The target was an HTH-type transcription regulator from Bacillaceae.

Target sequence: MKNTLLEAMDVFKDVFFYGHQIIEEELTHEFRDLSPEQLAVLIIIDLTGPLTSKEIAEYQRTHKSAVSNRLKKLQQKNLIQFKESDKDSRLKYVHFSEEGKAKMKAYQEEVHTYFTALFSDFEAQEVAQFYQLMNKIRERLRQYTSVKISEHKRSLEK

Starting minibinder: SERLKRMYTLYQMRQVLALLIADLDELTEEAERDGDPDSARAYREKAEEFTREYEADKAEYDRLAA

Here is the predicted structure of the unmutated complex.
Amino acid sequence: MKNTLLEAMDVFKDVFFYGHQIIEEELTHEFRDLSPEQLAVLIIIDLTGPLTSKEIAEYQRTHKSAVSNRLKKLQQKNLIQFKESDKDSRLKYVHFSEEGKAKMKAYQEEVHTYFTALFSDFEAQEVAQFYQLMNKIRERLRQYTSVKISEHKRSLEK
Amino acid sequence: SERLKRMYTLYQMRQVLALLIADLDELTEEAERDGDPDSARAYREKAEEFTREYEADKAEYDRLAA
């Protein structure tokens, strides 16, 4: 039972690796000129909603100057815009631009379409079981605080 | 470009490895509290394996980014 869990972790790592290679080699046309860290900013904003540059630096576990450079590049490409907070005009939140929203949506639809087709021969019950297991995994990982996960990342990157 | 494609792969792999290492460290602590040293050793050894992969991927990423 313990060996099965460790083997499942190895398989998950491999599936993630090959799946991401497919995305990079076959799909990601709208964002191919972005660095991985720049694309990660867009993904974070898509998941959480608008963030300040400080909050993005906390998510990326890096210096604010590096985030500022990434945001400058994204703004130059018309993928993000800065908007003042309604509550405090000194706080600037990073939002998608209209072009950035459209491109992120197109990227996500392309990924969804490709992988849906790739696994179209799986039985409906297999897909349902996979979905339920993936939700259990997501809930387990969400239980780790951002602090705990970030501490491990910071230690490894040091 | 091929350099950026490789960098994307290495970056994403490091994110997954970090999550798996964090989960294995928690499992190690649980096994130690439960008095199950064989499980704790197995989890720790896997975490060390993933950590070596993480560090190798980071080193290659940094070389490509230079």
């Amino acid at each position: 039972m313990k060996n099965t869990l460790l083997e499942a972790m190895d398989v998950f790592k491999d599936v993630f690796f090959y799946g991401h290679q497919i995305i990079e080699e076959e799909l990601t046309h709208e964002f191919r000129d972005l660095s991985p860290e720049q694309l990660a900013v867009l993904i974070i904003i898509d998941l959480t909603g608008p963030l300040t540059s400080k909050e993005i630096a906390e998510y990326q576990r890096t210096h604010k100057s590096a985030v500022s450079n990434r945001l400058k590049k994204l703004q130059q490409k018309n993928l993000i815009q800065f908007k003042e907070s309604d509550k405090d005009s000194r706080l600037k939140y990073v939002h998608f631009s209209e072009e950035g929203k459209a491109k992120m949506k197109a990227y996500q639809e392309e990924v969804h379409t490709y992988f849906t087709a790739l696994f179209s021969d799986f039985e409906a019950q297999e897909v349902a079981q996979f979905y339920q297991l993936m939700n259990k995994i997501r809930e387990r990982l969400r239980q780790y605080t951002s602090v705990k996960i970030s501490e491990h990342k910071r230690s490894l990157e040091k | 470009s091929e350099r950026l494609k490789r960098m994307y792969t290495l970056y994403q792999m490091r994110q997954v490895l970090a999550l798996l290492i964090a989960d294995l460290d928690e499992l190690t602590e649980e096994a130690e509290r439960d008095g199950d040293p064989d499980s704790a050793r197995a989890y720790r050894e896997k975490a060390e394996e993933f950590t070596r992969e993480y560090e190798a991927d980071k080193a290659e990423y940094d070389r490509l980014a230079a």

All structures here were modelled, so every effect on binding is a prediction rather than a measurement.

The first mutant, L17K/D23V, came out far ahead of the starting design in the prediction and became the parent sequence. Both positions lay on the binder's first helix. K17 rested against target K13, as the leucine had. D23 had leaned on target M9 and hydrogen-bonded to Y144, whereas valine only grazed M9 and L141, and contacts elsewhere with target K153 and E157 fell away. New contacts therefore hardly explained the gain. Removing a charge from beside greasy side chains may have helped, but the two substitutions were not tested separately.

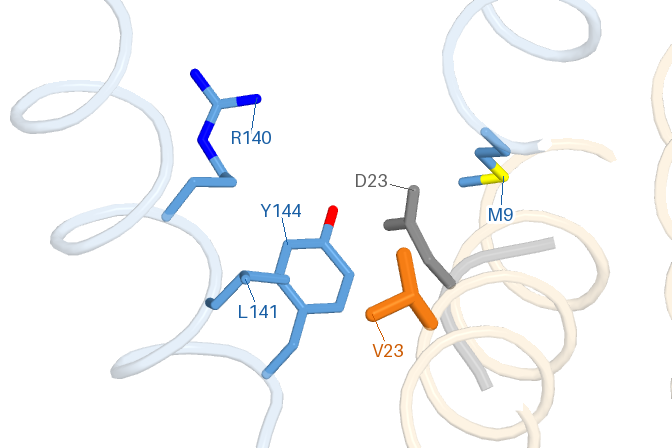
D23V beside target M9, R140, L141 and Y144, with the old side chain in gray, the new one in orange and the target's residues in blue. In every panel, a dashed line is a polar contact in that particular model; the description keeps to bonds found in a majority of the models.

Y61R, on the second helix, fell far behind the parent sequence in the prediction. The tyrosine had lain against target P36 and E37 and hydrogen-bonded to E37. Arginine formed a salt bridge with that glutamate but gave up the packing. Apparently a matching charge could not replace a ring that offered both a flat surface and a hydroxyl.

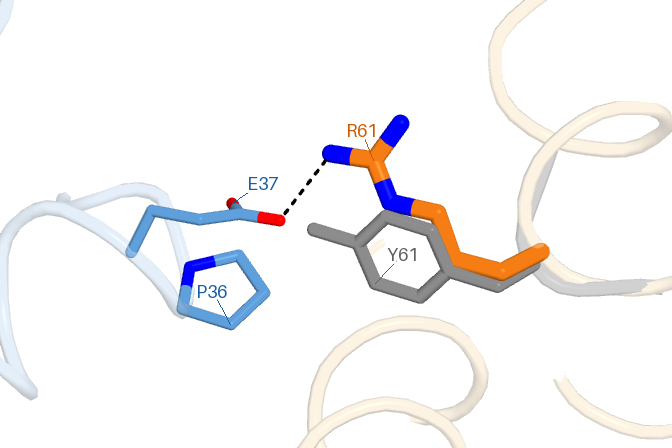
Y61R with target P36 and E37.

The same exchange on the first helix, Y8R, came out ahead in the prediction and was carried forward. Y8 had touched target E24, S35, P36 and L39, with hydrogen bonds to the backbone of F31 and L34. R8 lay along target E24, R32 and P36, made a salt bridge with E24 and bonded to the backbone of R32 and L34. An acid next to exposed loop backbone plausibly suited arginine, which can donate hydrogen bonds in several directions. Binder L4, M7 and T9 also gained contacts with target D33, P36 and H20, respectively, although binder Y61 lost its packing against target E37.

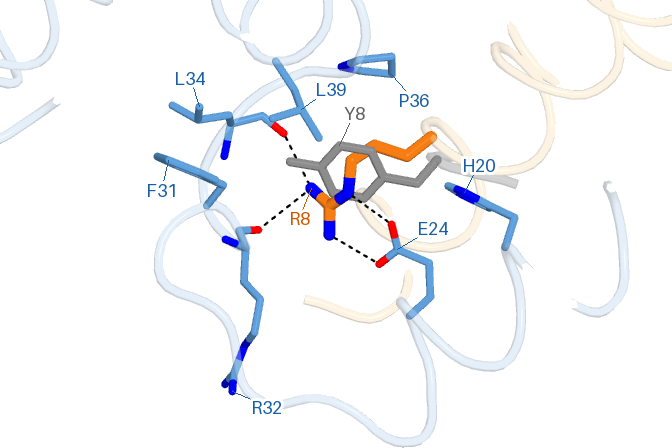
Y8R among target H20, E24, F31, R32, L34, P36 and L39.

With L4G, the prediction put the mutant behind this new parent sequence. Leucine, near the start of the first helix, had rested on target D33, and glycine made no lasting contact. Binder M7 also let go of target P36, while R8 lost its packing against target R32 and its bond to L34. Contacts gained at the far end of the target sequence did not compensate. The leucine may have steadied the binder against this loop, or flexible glycine may have loosened the helix.

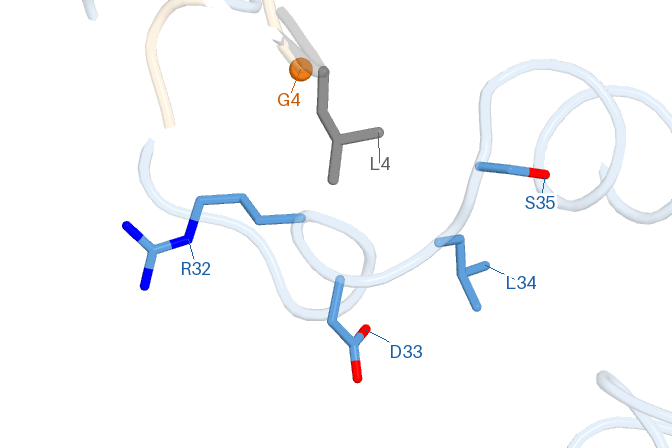
L4G next to target R32, D33, L34 and S35.

D38E came out level in the prediction, and the parent sequence stayed as it was. Neither acid at this second-helix position held a steady contact with the target, so a longer side chain of the same charge presumably had little to change.

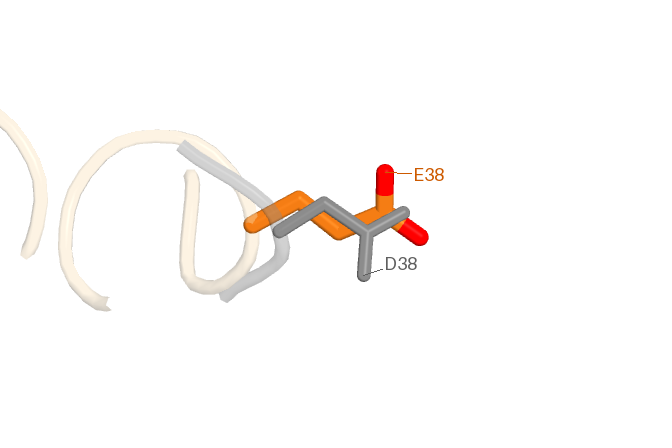
D38E, with no target residue near enough to be drawn.

V23A also left the prediction about where it was. In the current parent sequence, valine sat against target M9. Alanine only brushed it, and binder L19 lost touch with target L141. That so small a side chain sufficed suggested that valine's own packing contributed little.

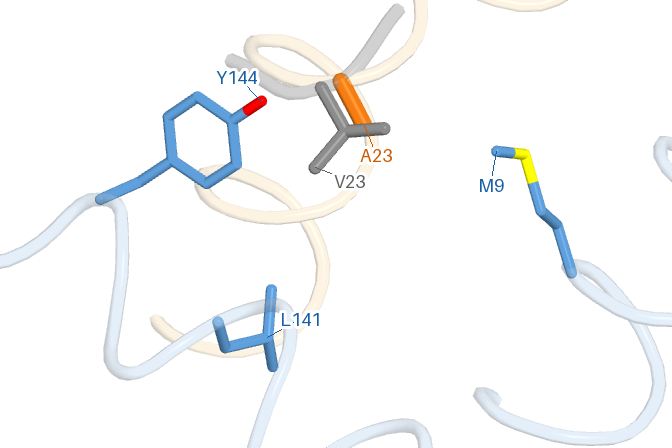
V23A near target M9, L141 and Y144.

The double mutant Q15K/D38E came out neither ahead nor behind. These positions, one on each helix, had no stable contact with the target before or after, and the added positive charge found no lasting partner there.

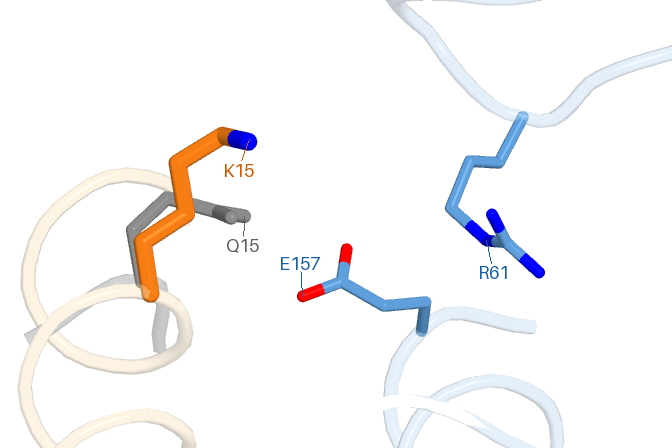
Q15K with target R61 and E157.

For K17L/V23P, the prediction was roughly a tie. The restored leucine lay against target K13 just as lysine had, while proline lost the contact with target M9. Elsewhere, binder D36 gained a salt bridge to target K2, and binder M13 slipped off target K13. Proline usually strains a helix, yet no net cost appeared. Since both K17 and V23 could be replaced, the first mutant's gain most likely came from losing the aspartate, though that remained an inference.

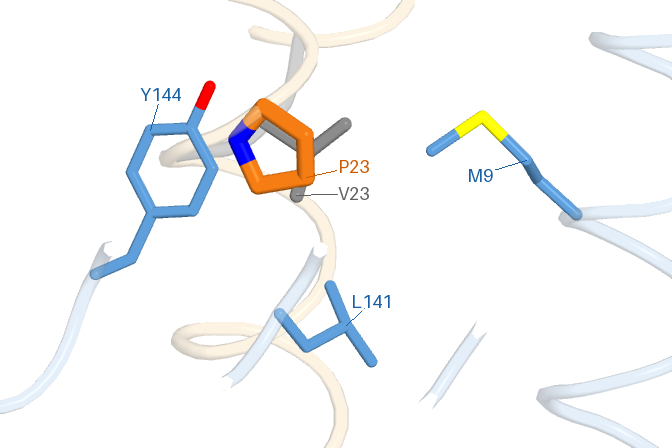
V23P alongside target M9, L141 and Y144.

L19V/E55K finished even with the parent sequence in the prediction. Valine kept the leucine's contact with target L141 and added I149, while K55, on the second helix, skimmed target L156 where glutamate had made no steady contact. Binder R14, Q15 and I21 also picked up target E157, K153 and L156, respectively. Extra contacts with this end of the target thus seemed to be worth little.

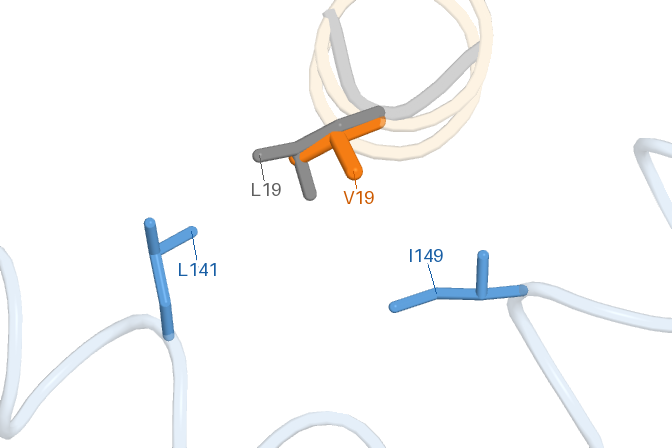
L19V with target L141 and I149.

L20D/D25M landed far behind in the prediction. L20, on the first helix, had nestled against target M9 and F12. Aspartate kept only M9, and binder V23 lost its own contact with that methionine. Position 25 did not engage the target with either side chain. The likelier culprit was therefore L20D, since a carboxylate gives up favorable contact with water when pressed against a hydrophobic patch, but it was not tested alone.

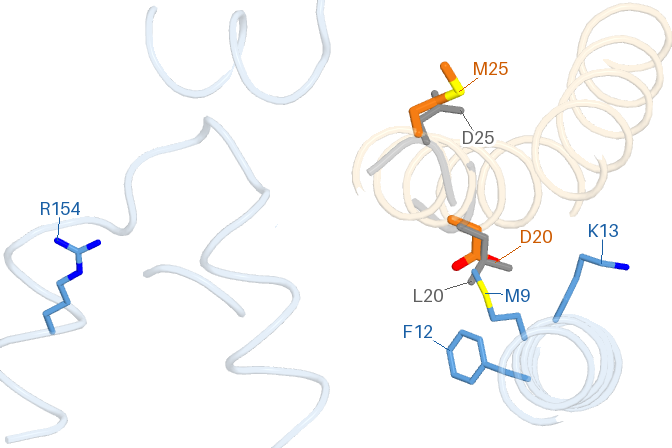
L20D/D25M with target M9, F12, K13 and R154.

The prediction scarcely moved for Q12F/D57N. On the first helix, phenylalanine kept the glutamine's contact with target H20 and reached F16 as well, while position 57 stayed out of the interface. Binder L20 gained target K13, and binder F50 lost target M9. The larger ring was accommodated, but the pair brought no net benefit.

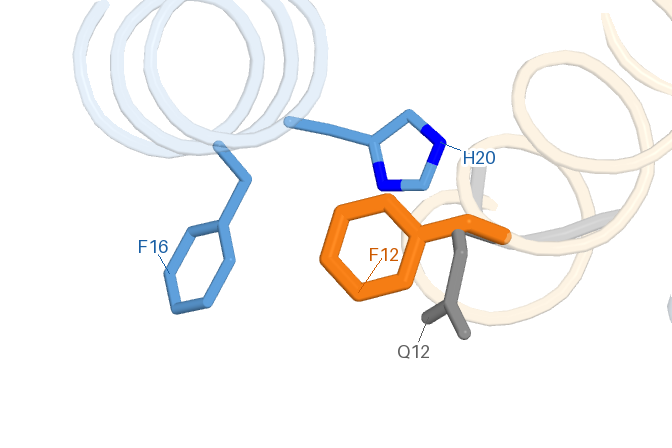
Q12F beside target F16 and H20.

K46S/F50V came out behind the parent sequence in the prediction. Both substitutions shortened side chains on the second helix. K46 had lain across target L6 and formed a salt bridge with D10, whereas serine hardly reached L6. F50 had covered target M9 and K13, and valine merely grazed K13. On the first helix, L20 shifted from target F12 to K13, and M13 lost target K13. The missing salt bridge and the thinner hydrophobic cover could each have contributed.

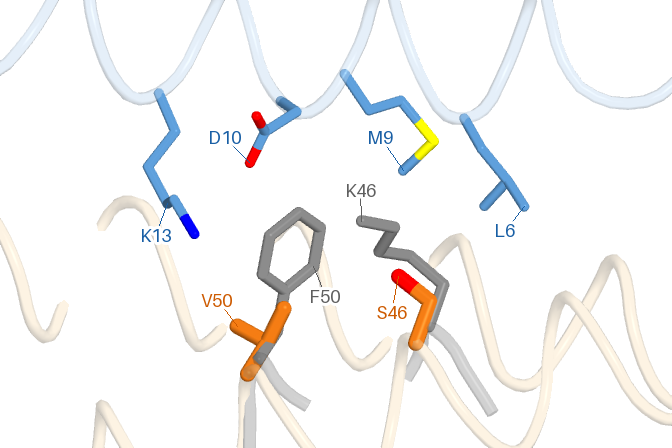
K46S/F50V facing target L6, M9, D10 and K13.

L19F drew level in the prediction. Phenylalanine touched target L141, as leucine had, and extended to F12. Position 19 appeared to have room for a bigger hydrophobic side chain without rewarding it.

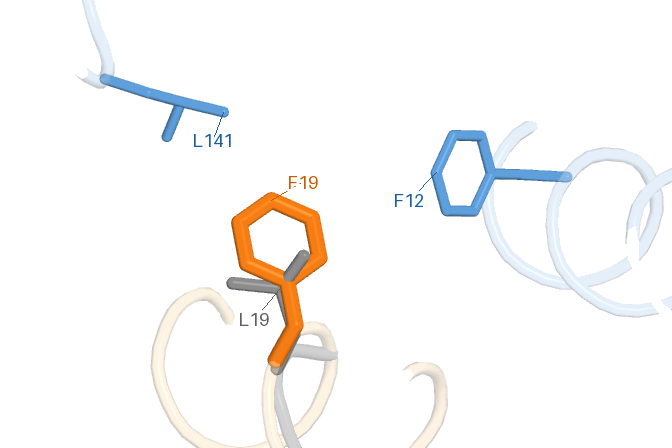
L19F near target F12 and L141.

L24Y dropped far behind the parent sequence in the prediction. The first-helix leucine had sat against target M9, and tyrosine touched both M9 and L6. Around it, however, binder L20 lost target F12 and binder F50 lost target M9, although binder M13 gained target F16. The bulkier, more polar ring probably disturbed the fit of its neighbors, so a side chain that touched more of the target gave a worse design.

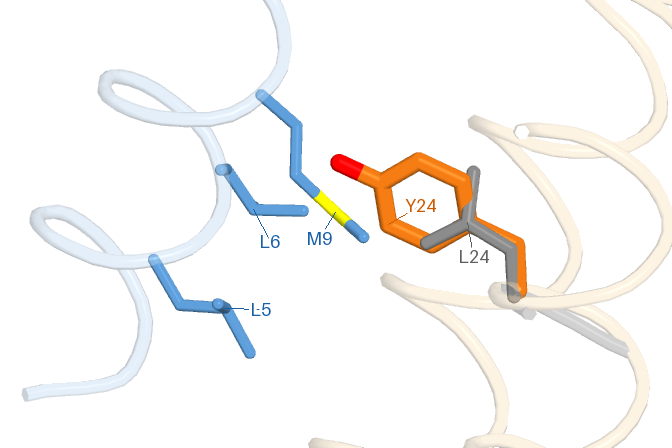
L24Y with target L5, L6 and M9.

M7V/D25Q kept pace with the parent sequence in the prediction. Valine rested on target P36 as methionine had, position 25 remained without a steady partner, and binder L19 drifted off target L141. A smaller nonpolar side chain seemed enough to meet the proline.

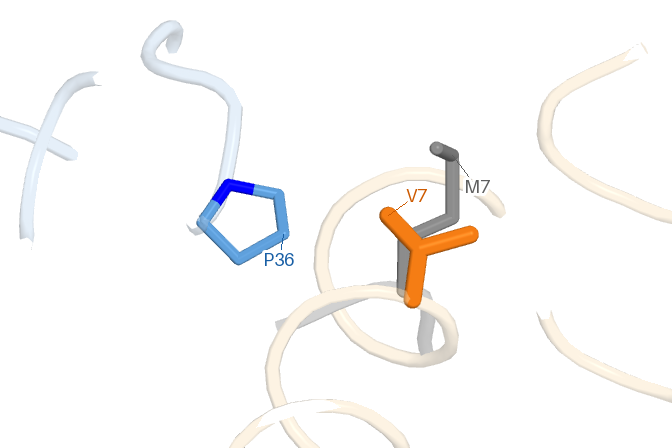
M7V against target P36.

Next, V23I/D25E came out about even. Isoleucine added target L141 to the valine's contact with M9. Glutamate, longer than the unengaged aspartate, reached target H152 and hydrogen-bonded to it. Once again, new contacts toward the target's C-terminus did not improve predicted binding.

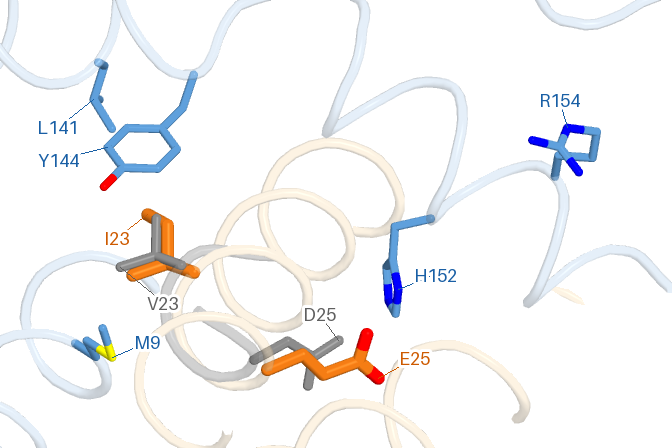
V23I/D25E among target M9, L141, Y144, H152 and R154.

L19V on its own made no appreciable difference to the prediction. Valine preserved the leucine's contact with target L141. Leucine, valine and phenylalanine had now all served about equally, which suggested that size mattered little at this position.

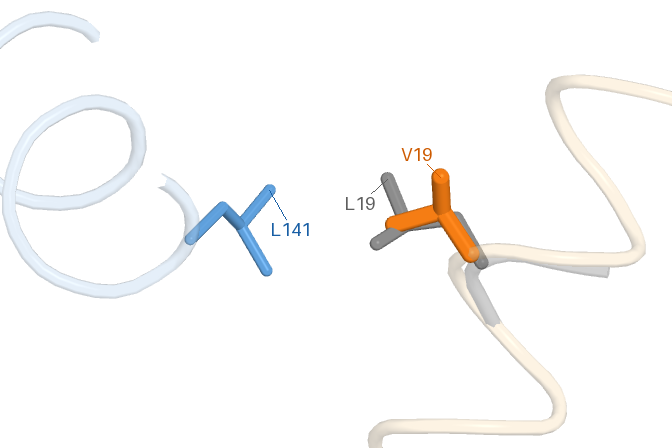
L19V beside target L141.

The prediction placed K5R/Y43L alongside the parent sequence. K5, early in the first helix, had lain against target E24 and formed a salt bridge with E25. Arginine kept E24 but lost the bridge and came near the like charge of target R32. Meanwhile, binder E2 no longer sat close to target E25, which may have offset that cost. On the second helix, leucine made only glancing contact with target L6, where tyrosine had packed.

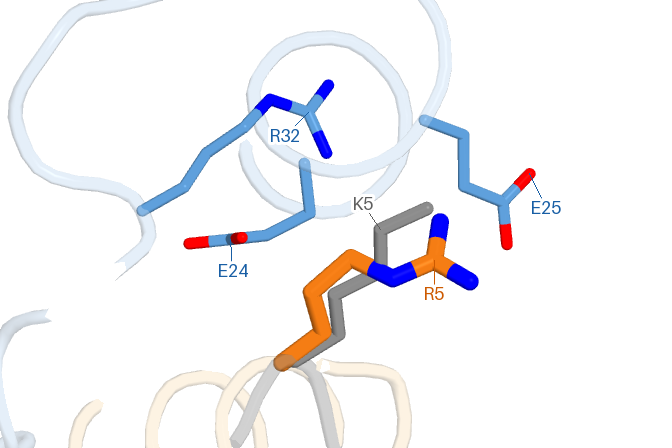
K5R with target E24, E25 and R32.

K5N/M7W came out far behind in the prediction. Asparagine stayed against target E24 and bonded to its backbone, but lost the salt bridge to E25. Tryptophan spread from the methionine's contact, target P36, onto S35, and binder E2 again moved clear of target E25. Because K5R/Y43L had lost the same bridge without harm, that loss alone was a poor explanation. Removing the positive charge or crowding the loop with a large ring might have mattered, but the contacts did not settle it.

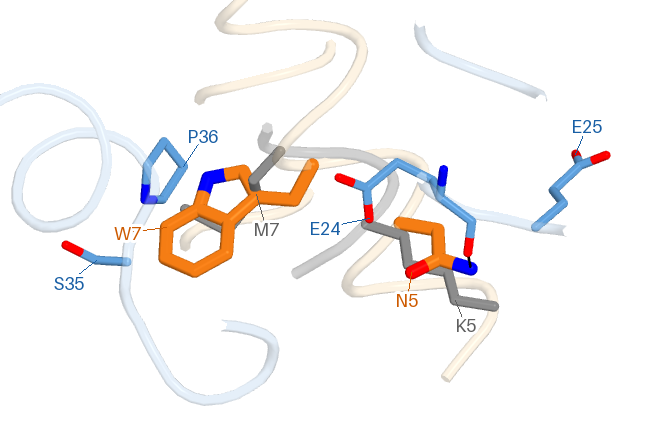
K5N/M7W near target E24, E25, S35 and P36.

The best design overall was thus Y8R/L17K/D23V, which came out far ahead of the start and had a confidently predicted interface.

Final sequence: SERLKRMRTLYQMRQVKALLIAVLDELTEEAERDGDPDSARAYREKAEEFTREYEADKAEYDRLAA

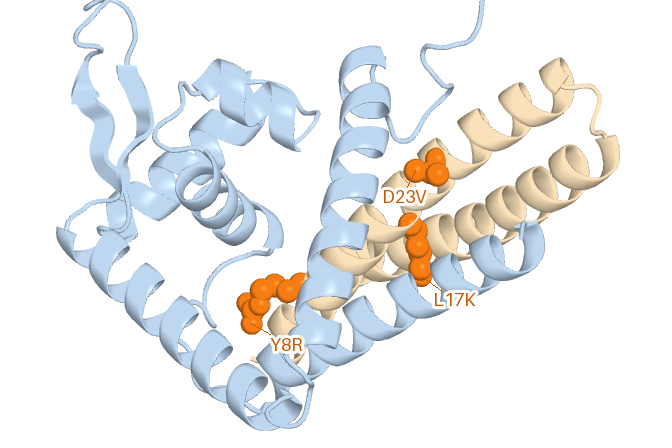
The whole final complex, with the target in pale blue, the binder in pale orange and the side chains that differ from the start as orange spheres.

What, then, did this target want from a binder? Around target M9 and F12, the predictions favored closely fitting hydrophobic side chains, with leucines at binder positions 20 and 24. Beside them, they favored keeping binder F50 together with K46, whose charge met target D10. Position 23 accepted several nonpolar residues, and the apparent requirement was to leave aspartate out.

Near the target's loop from F31 to S35, the predictions favored arginine at binder position 8, pairing with target E24 and bonding to the loop backbone. They also preferred leucine to glycine at position 4, and tyrosine to arginine at position 61, against target P36 and E37. A positive residue at position 5 and a modest nonpolar one at position 7 were the safer combination. Binder T9, Y11, M13, V16 and E53 also lined the modelled interface, but were never varied.

The changes to avoid, on these predictions, were acids or oversized rings in the patch around target M9, shortening binder K46 and F50 together, and pairing asparagine at position 5 with tryptophan at position 7. Extra contacts with the target from L141 onward brought no predicted gain.